# Fitting a minibinder to a bacterial PIN domain toxin

The site on this PIN domain toxin, from a bacterial toxin-antitoxin system, posed a problem of mixed chemistry. Aromatic rings, prolines and small aliphatic groups lay among carboxylates and hydroxyls, so a binder had to cover nonpolar surface while accommodating groups that normally bond to water.

Target sequence: MIDLVLDANVALDWFLPSEVGIAYSAPLADAVSKGQVRFHVPLHFDVEVCGQLVKTHRRKPEPYSKKWLDTCLDTLDVLPVDTHAIGVNFKVLGDLASAYGLTVYDVPYFHLARMLGIPIASRDRGIIAACKSWNMVHWQPSV

Starting minibinder, 89 residues: MRRRRFKGVMYFEPEDLEYLIELAKDLLKMMLNDKGVKVEDIDEIEVEVEVDENGFYVITVYIYAYVDDDLEIEANKGSYEFEDEDEEE

Computed backbone of the complex, before any changes:
Amino acid sequence: MIDLVLDANVALDWFLPSEVGIAYSAPLADAVSKGQVRFHVPLHFDVEVCGQLVKTHRRKPEPYSKKWLDTCLDTLDVLPVDTHAIGVNFKVLGDLASAYGLTVYDVPYFHLARMLGIPIASRDRGIIAACKSWNMVHWQPSV
Amino acid sequence: MRRRRFKGVMYFEPEDLEYLIELAKDLLKMMLNDKGVKVEDIDEIEVEVEVDENGFYVITVYIYAYVDDDLEIEANKGSYEFEDEDEEE
């Protein structure tokens, strides 16, 4: 059992796959199905992932049908996820964005990984660079 | 315990099919685990692949597993279908 912070882009890869996203994110689905992983996310993870899926359905209801959307959302509801409130005010959030070199939207994911001392699963280049700068583990699929 | 069949249908844009098949299996296993069906109780997995009118891979996964007789699993909830073995497609 390992604990990971889960970036929205990894969860989205399971439903909107790309060649690069599948290679990185599909092994995590396998690990979850075997009870080997538990995820940790900030509060806005649900809105971010669900919002992107709903937007995709609305913009292109063919081929991204309501049936497709319901399947995605039903699957997300069963992920082994702990949701964390990051107790920071607006000034602290902005200062962290500067310190980490991240967008404000990415800060809660990276900051959570730092606070918990656990790896982060993400394909975001900013988060990957921040992991190097702050000596945090960027989760990699096994070879 | 009784042997039951669980059906999941997943939709993907065309990518590496081998990866997508394994992903579809894993997604259904996650759903079953949430419903109390353990991975070690899975007996058989069957997969069917079609391409729909929009060019999507439509991957149907059938998982056969042993389940306690008194375990209630809601059939046809949402995008997943759960059937007794005696009621095949």

All structures and outcomes here were computed rather than measured, so every effect on binding is a prediction. Substitutions were always made in the binder, on the best design so far.

## The binder's first helix and third strand

With M31R and N54G in place, the binder was predicted to underperform the starting design. Met31 had rested against target Asp74 and Val78, while Asn54 had hydrogen-bonded to target Glu62 and touched Pro63. The variant could not be placed reliably. A charge beside the valine or the loss of the asparagine side chain could each have been responsible.

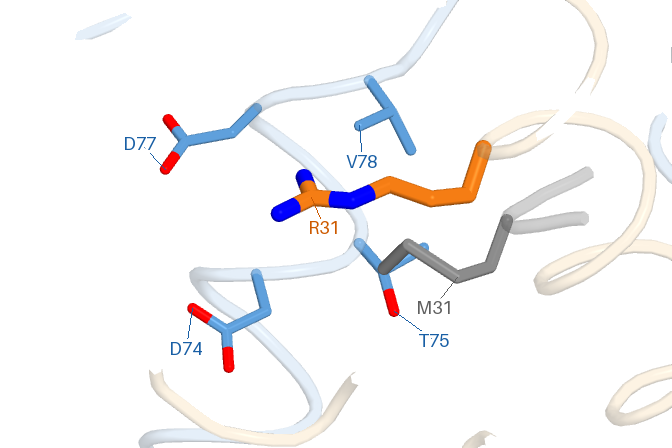
M31R near target Asp74, Thr75, Asp77 and Val78, with the old side chain gray, the new one orange and target residues blue. In every panel, a dashed line is a polar contact in that particular model; the text counts only contacts that most of the models share.

With M31K and F56W, predicted binding weakened sharply. Position 31 again received a charge, and a larger ring replaced Phe56, which had lain against target Pro63 and Tyr64. No dependable arrangement of the complex emerged to explain the decline.

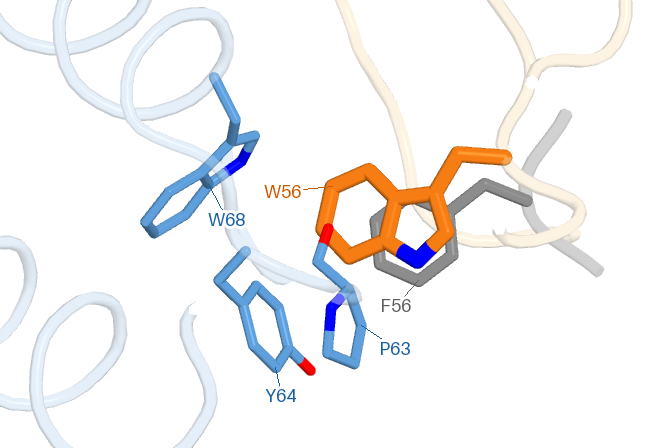
F56W beside target Pro63, Tyr64 and Trp68.

For the M30I and V39N variant, binding was expected to be stronger than the starting design's. Ile30 kept methionine's contacts with target Val32 and Ser33 but gave up Ala29. Asn39 hydrogen-bonded to the backbone of target Ser33, which valine had only grazed. Either that bond or the less flexible side chain at position 30 may have helped. Both substitutions were carried forward.

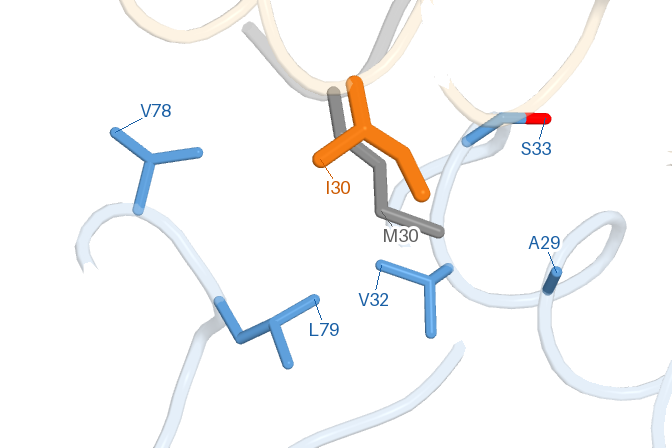
M30I among target Ala29, Val32, Ser33, Val78 and Leu79.

With D16E and F56V installed, the design was predicted to be a far inferior binder to the best so far. Asp16 had only brushed target Ile22, whereas Phe56 had covered target Pro63 and Tyr64. Losing the ring seemed the likelier cause, although the variant gave no trustworthy structure to check.

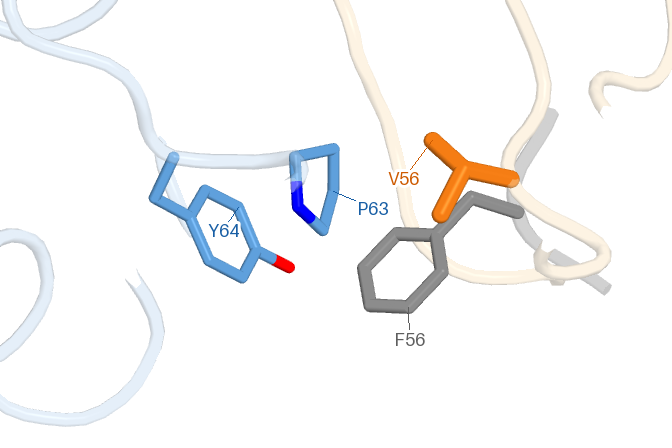
F56V beside target Pro63 and Tyr64.

## The binder's first strand, helix and adjoining loops

The affinity prediction for F12M with N39L was a steep decline from the best design so far. Phe12 had sat against target Pro17, a pairing that suits a flat aromatic face, and leucine could not reproduce Asn39's bond to the backbone of target Ser33. Both losses were plausible causes, but the variant's placement was uncertain.

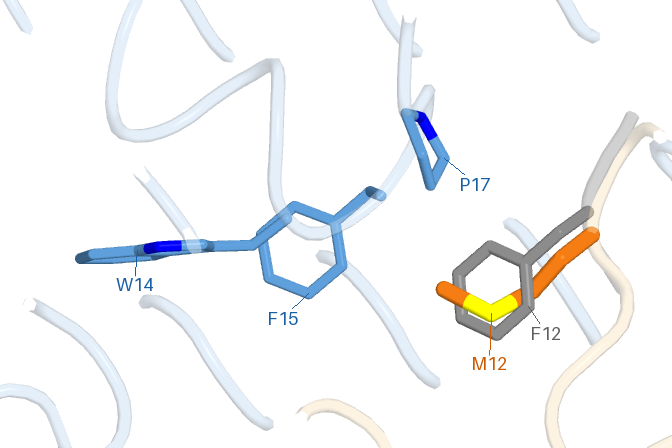
F12M near target Trp14, Phe15 and Pro17.

Carrying E13Q and D34A, the modelled complex appeared more stable than that of the best design so far. Binder position 13 still skimmed target Tyr64, and position 34 still met target Val78, so the contacts did not explain the gain. Shedding two negative charges may have suited an acidic site, and alanine is a more natural neighbor for valine. Both substitutions were kept.

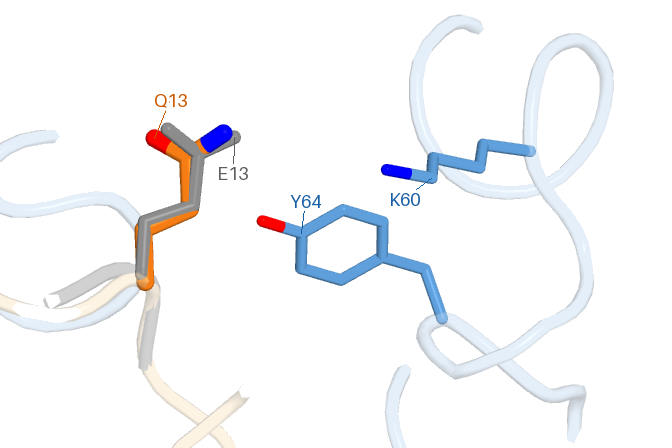
E13Q near target Lys60 and Tyr64.

With F12Y and D26K in place, the binder was predicted to fall far short of the best design so far. Tyr12 retained target Pro17, reached Phe15 and bonded to the Trp14 backbone. Lys26 removed a like-charge pairing with target Asp30 but lost aspartate's hydrogen bonds to that residue's backbone and to Ser33. Binder Glu15 also let go of target Glu19. The losses may have outweighed the new contacts.

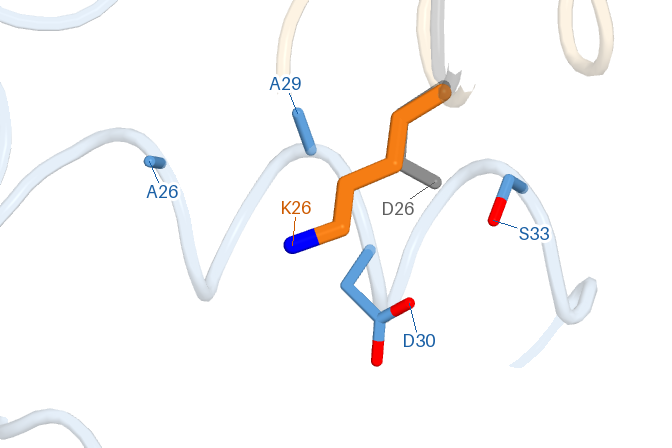
D26K facing target Ala26, Ala29, Asp30 and Ser33.

With L27E and G78N, computed binding weakened greatly. Leu27 had leaned on target Phe15, while Gly78 had lain at the fringe of target Lys67, Asp70 and Thr71. The new contacts could not be established, but burying a carboxylate against an aromatic patch would probably have been costly.

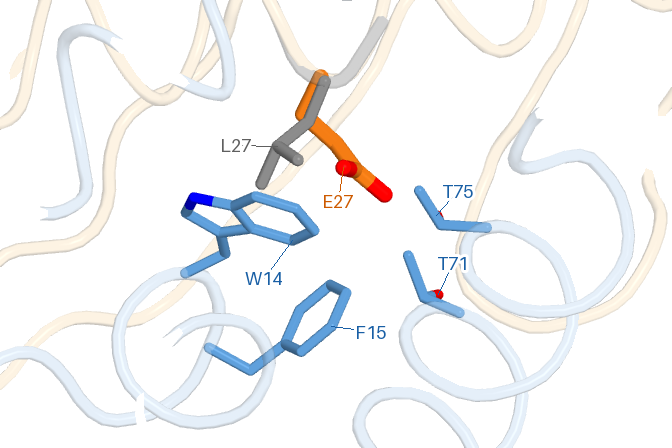
L27E near target Trp14, Phe15, Thr71 and Thr75, with the variant laid onto the earlier design's pose.

For the Y11I and D26N variant, binding was expected to exceed that of the best design so far. Ile11 met target Pro63, where tyrosine had met Trp68. Asn26 stayed against target Ala29, Asp30 and Ser33 and hydrogen-bonded to the last two. The amide plausibly preserved aspartate's fit while relieving repulsion from Asp30, though its share of the gain was not isolated. Both substitutions were carried forward.

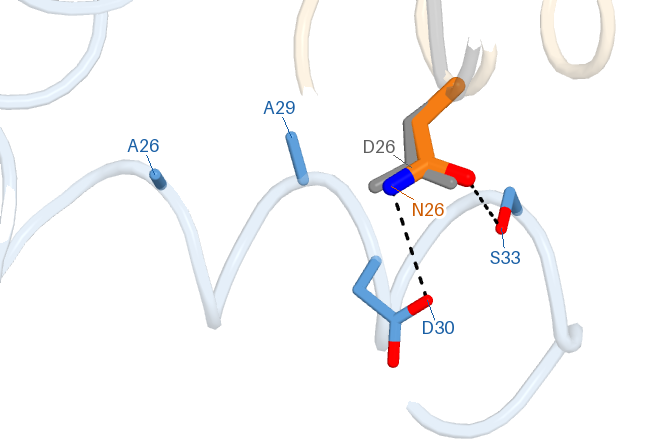
D26N facing target Ala26, Ala29, Asp30 and Ser33.

With N33R and N39V installed, the design was predicted to be a roughly equivalent binder. Arg33 reached target Gly35, where asparagine had only grazed Ser33. Val39 gave up the bond to the backbone of target Ser33, and binder Phe56 lost contact with target Lys60. The effects may have been small or may have cancelled, and neither substitution was kept.

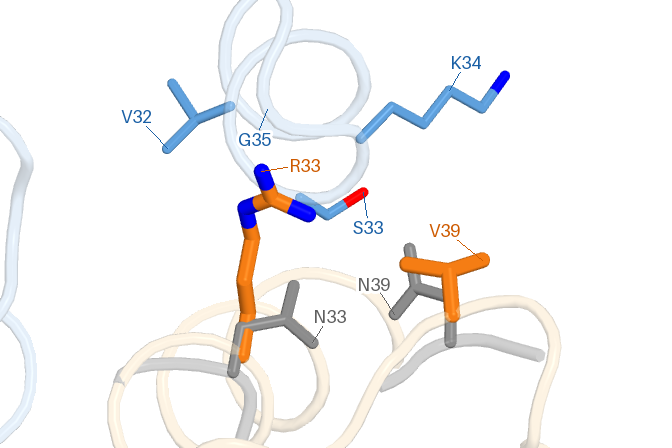
N33R and N39V around target Val32, Ser33, Lys34 and Gly35.

The affinity prediction for R2K, E15L, N33R and K77E together was an improvement over the best design so far. Leu15 surrendered glutamate's bond to the backbone of target Glu19 but lay along Pro17 as well as Ser18 and Glu19, perhaps a better match for an acidic, proline-bearing loop. Arg33 again reached target Gly35, and binder Ile30 gained target Ala29. Binder positions 2 and 77 made no lasting contact before or after. All four substitutions were retained, with the credit unresolved.

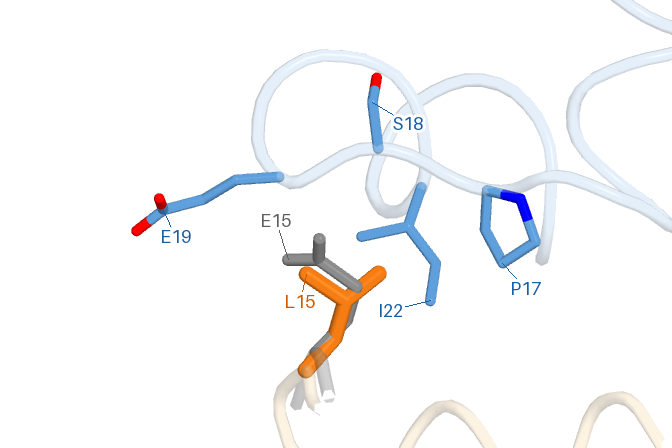
E15L along target Pro17, Ser18, Glu19 and Ile22.

Carrying Q13A and M31Q, the modelled complex appeared less stable. Gln13 had by now formed a hydrogen bond to the backbone of target Pro17, which alanine lost. Gln31 only skimmed target Asp74, Thr75 and Val78, where methionine had packed against Asp74 and Val78. As with arginine and lysine earlier, a polar residue may have been a poor stand-in for methionine.

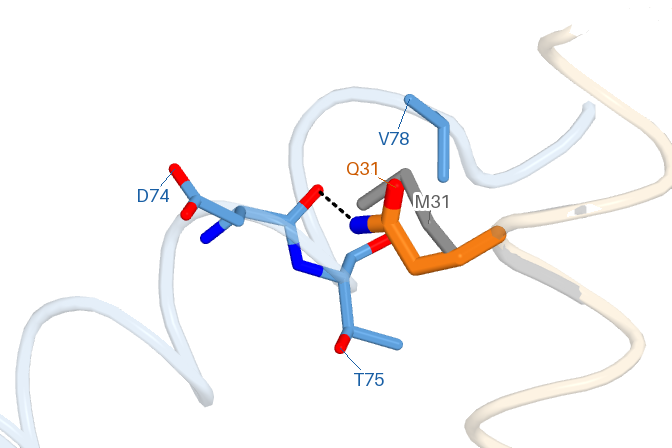
M31Q near target Asp74, Thr75 and Val78.

## The binder loop beside target Asp74

With I11A, L15F, N26V and N76Q in place, the binder was predicted to underperform the best design so far. Ala11 still touched target Pro63, and binder Phe15 added target Ile22 to leucine's contacts. However, Val26 lost target Ser33, as did binder Lys29 and Asn39, and the longer Gln76 lost the hydrogen bond to target Asp74. Extra nonpolar contact apparently did not make up for these losses.

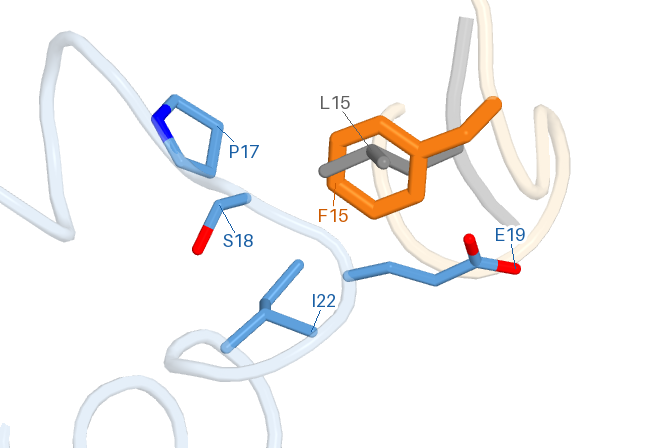
L15F along target Pro17, Ser18, Glu19 and Ile22.

With I30V, G78K, S79L and Y80N, predicted binding weakened. The shorter Val30 no longer reached target Ala29. Ser79 had bonded to target Asp74 and, through its own backbone, to Lys67, while Tyr80 had covered target Thr71 and bonded to Thr75. None of the new loop residues held a steady contact, and binder Glu81 lost its salt bridge to target Lys67, suggesting that this stretch had disengaged.

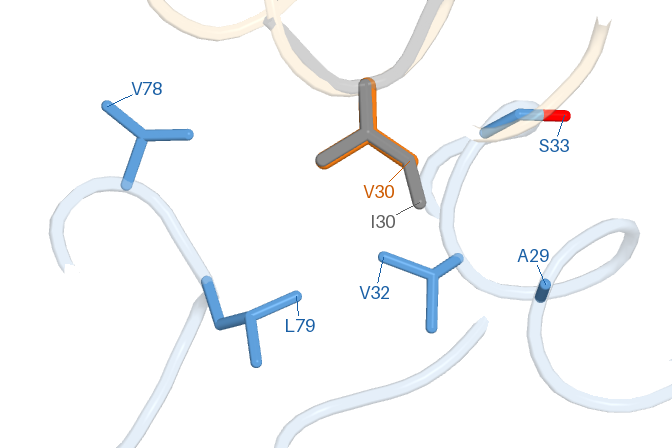
I30V among target Ala29, Val32, Ser33, Val78 and Leu79.

## The target's prolines and aromatic patch

For the F12A and F56L variant, binding was expected to be weaker than that of the best design so far. Ala12 still touched target Pro17, and Leu56 still met target Pro63 and Tyr64, but the smaller side chains presumably covered them less fully. The hydrogen bonds from binder Gln13 and Asn76 also disappeared.

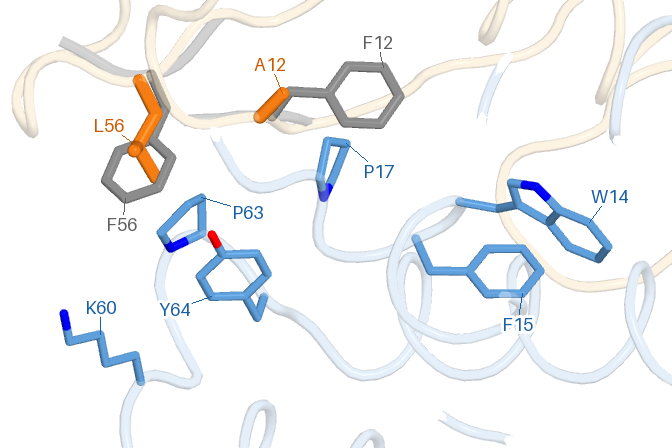
F56L and F12A with target Trp14, Phe15, Pro17, Lys60, Pro63 and Tyr64.

With L27W and R33Y installed, the design was predicted to be an inferior binder. Trp27 kept leucine's contacts with target Trp14 and Phe15, added Thr71 and Cys72, and bonded to the Trp14 backbone. Tyr33 remained on target Gly35. Elsewhere, binder Leu20 lost target Ile22, Ile30 lost target Ala29, and Asn76 lost its bond to target Asp74. The bulky indole may have won its contacts by displacing others.

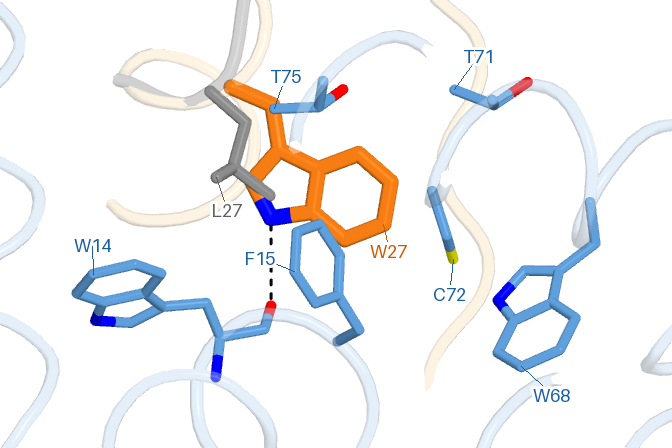
L27W among target Trp14, Phe15, Trp68, Thr71, Cys72 and Thr75.

The affinity prediction for I11W with K29Y was a decline from the best design so far. Trp11 left target Pro63 for Lys67 and Trp68, while Tyr29 stayed on target Ser33. The salt bridge from binder Glu81 to target Lys67 vanished, possibly because the indole crowded the lysine, and binder Ile30 lost target Ala29.

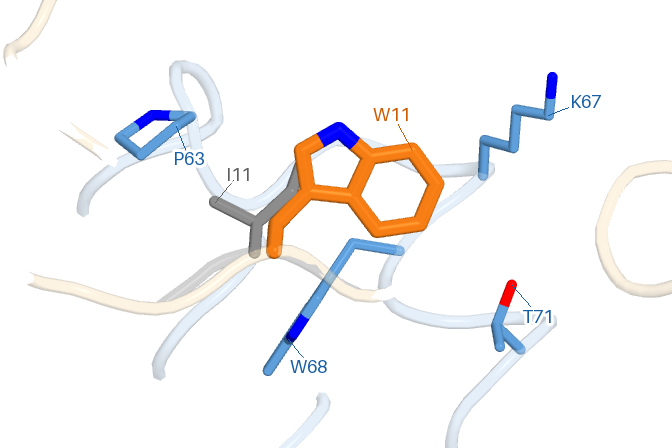
I11W near target Pro63, Lys67, Trp68 and Thr71.

Carrying F12R and L15F, the modelled complex appeared much less stable. Arg12 traded packing on target Pro17 for hydrogen bonds to the backbone of Asp13, Trp14 and Leu16. Binder Phe15 met target Ile22 in place of Pro17, Ser18 and Glu19, and binder Gln13 lost its bond to the Pro17 backbone. The new hydrogen bonds seemed a poor exchange for covering the proline.

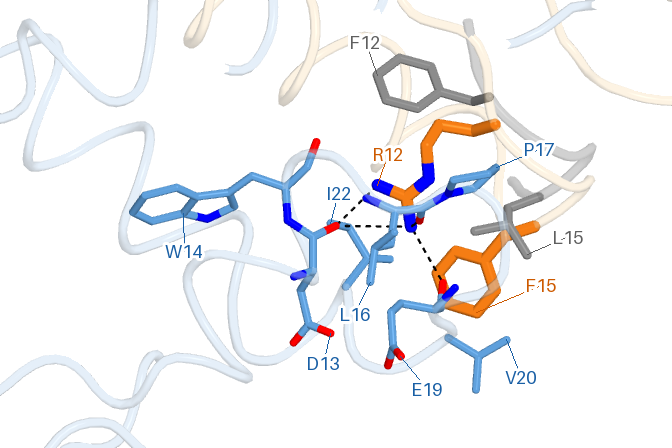
F12R and L15F near target Asp13, Trp14, Leu16, Pro17 and Ile22.

With F12I, F56R, N76D and S79T in place, the binder was predicted to trail the best design so far by a wide margin. Ile12 kept target Pro17, but Arg56 exchanged target Pro63 and Tyr64 for a salt bridge with Glu62. Asp76 put a like charge beside target Asp74 where a hydrogen bond had been. Thr79 lost serine's bonds to target Lys67 and Asp74 and merely brushed Thr71. Repulsion and lost packing probably both contributed.

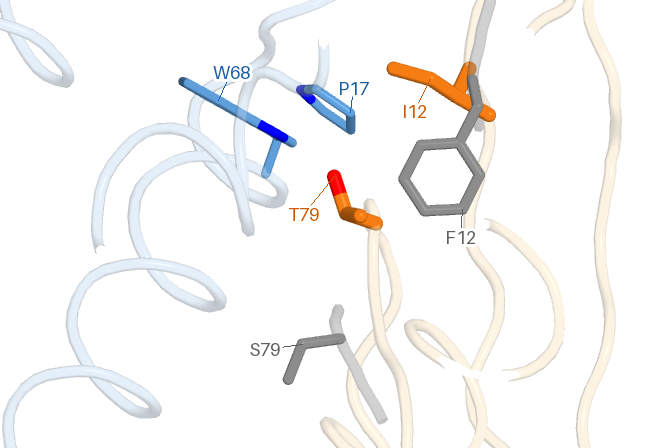
S79T and F12I with target Pro17 and Trp68, the old binder laid onto the new pose.

## The whole interface

The best design overall carried R2K, Y11I, E13Q, E15L, D26N, M30I, N33R, D34A, V39N and K77E. It was predicted to bind far better than the starting design, and its interface was modelled with confidence.

Final sequence: MKRRRFKGVMIFQPLDLEYLIELAKNLLKIMLRAKGVKNEDIDEIEVEVEVDENGFYVITVYIYAYVDDDLEIEANEGSYEFEDEDEEE

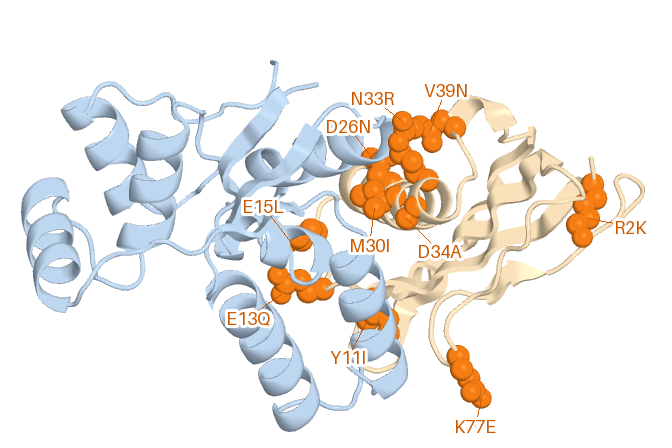
The final complex, with the target pale blue, the binder pale orange and side chains that differ from the start as orange spheres.

Because substitutions always came in groups, preferences at single positions remained inferences. The predictions favored phenylalanine at binder positions 12 and 56, over target Pro17 and over Pro63 and Tyr64, supported by binder Leu15 and Ile11. Along the binder's helix they favored aliphatic side chains: Leu23 and Leu27 at target Trp14 and Phe15, Ile30 at target Val32, and Met31 and Ala34 at target Val78.

Around this core they favored mostly neutral polar groups: binder Gln13 and Asn39 bonding to target backbone, Asn26 facing target Asp30 and Ser33, Asn76 and Ser79 at target Asp74, and Tyr80 at target Thr75. Binder Glu81 added a salt bridge to target Lys67. The predictions disfavored designs that placed carboxylates beside the target's acidic residues, put charges at binder positions 12, 27, 31 or 56, shrank the two phenylalanines, or introduced tryptophan at positions 11, 27 or 56.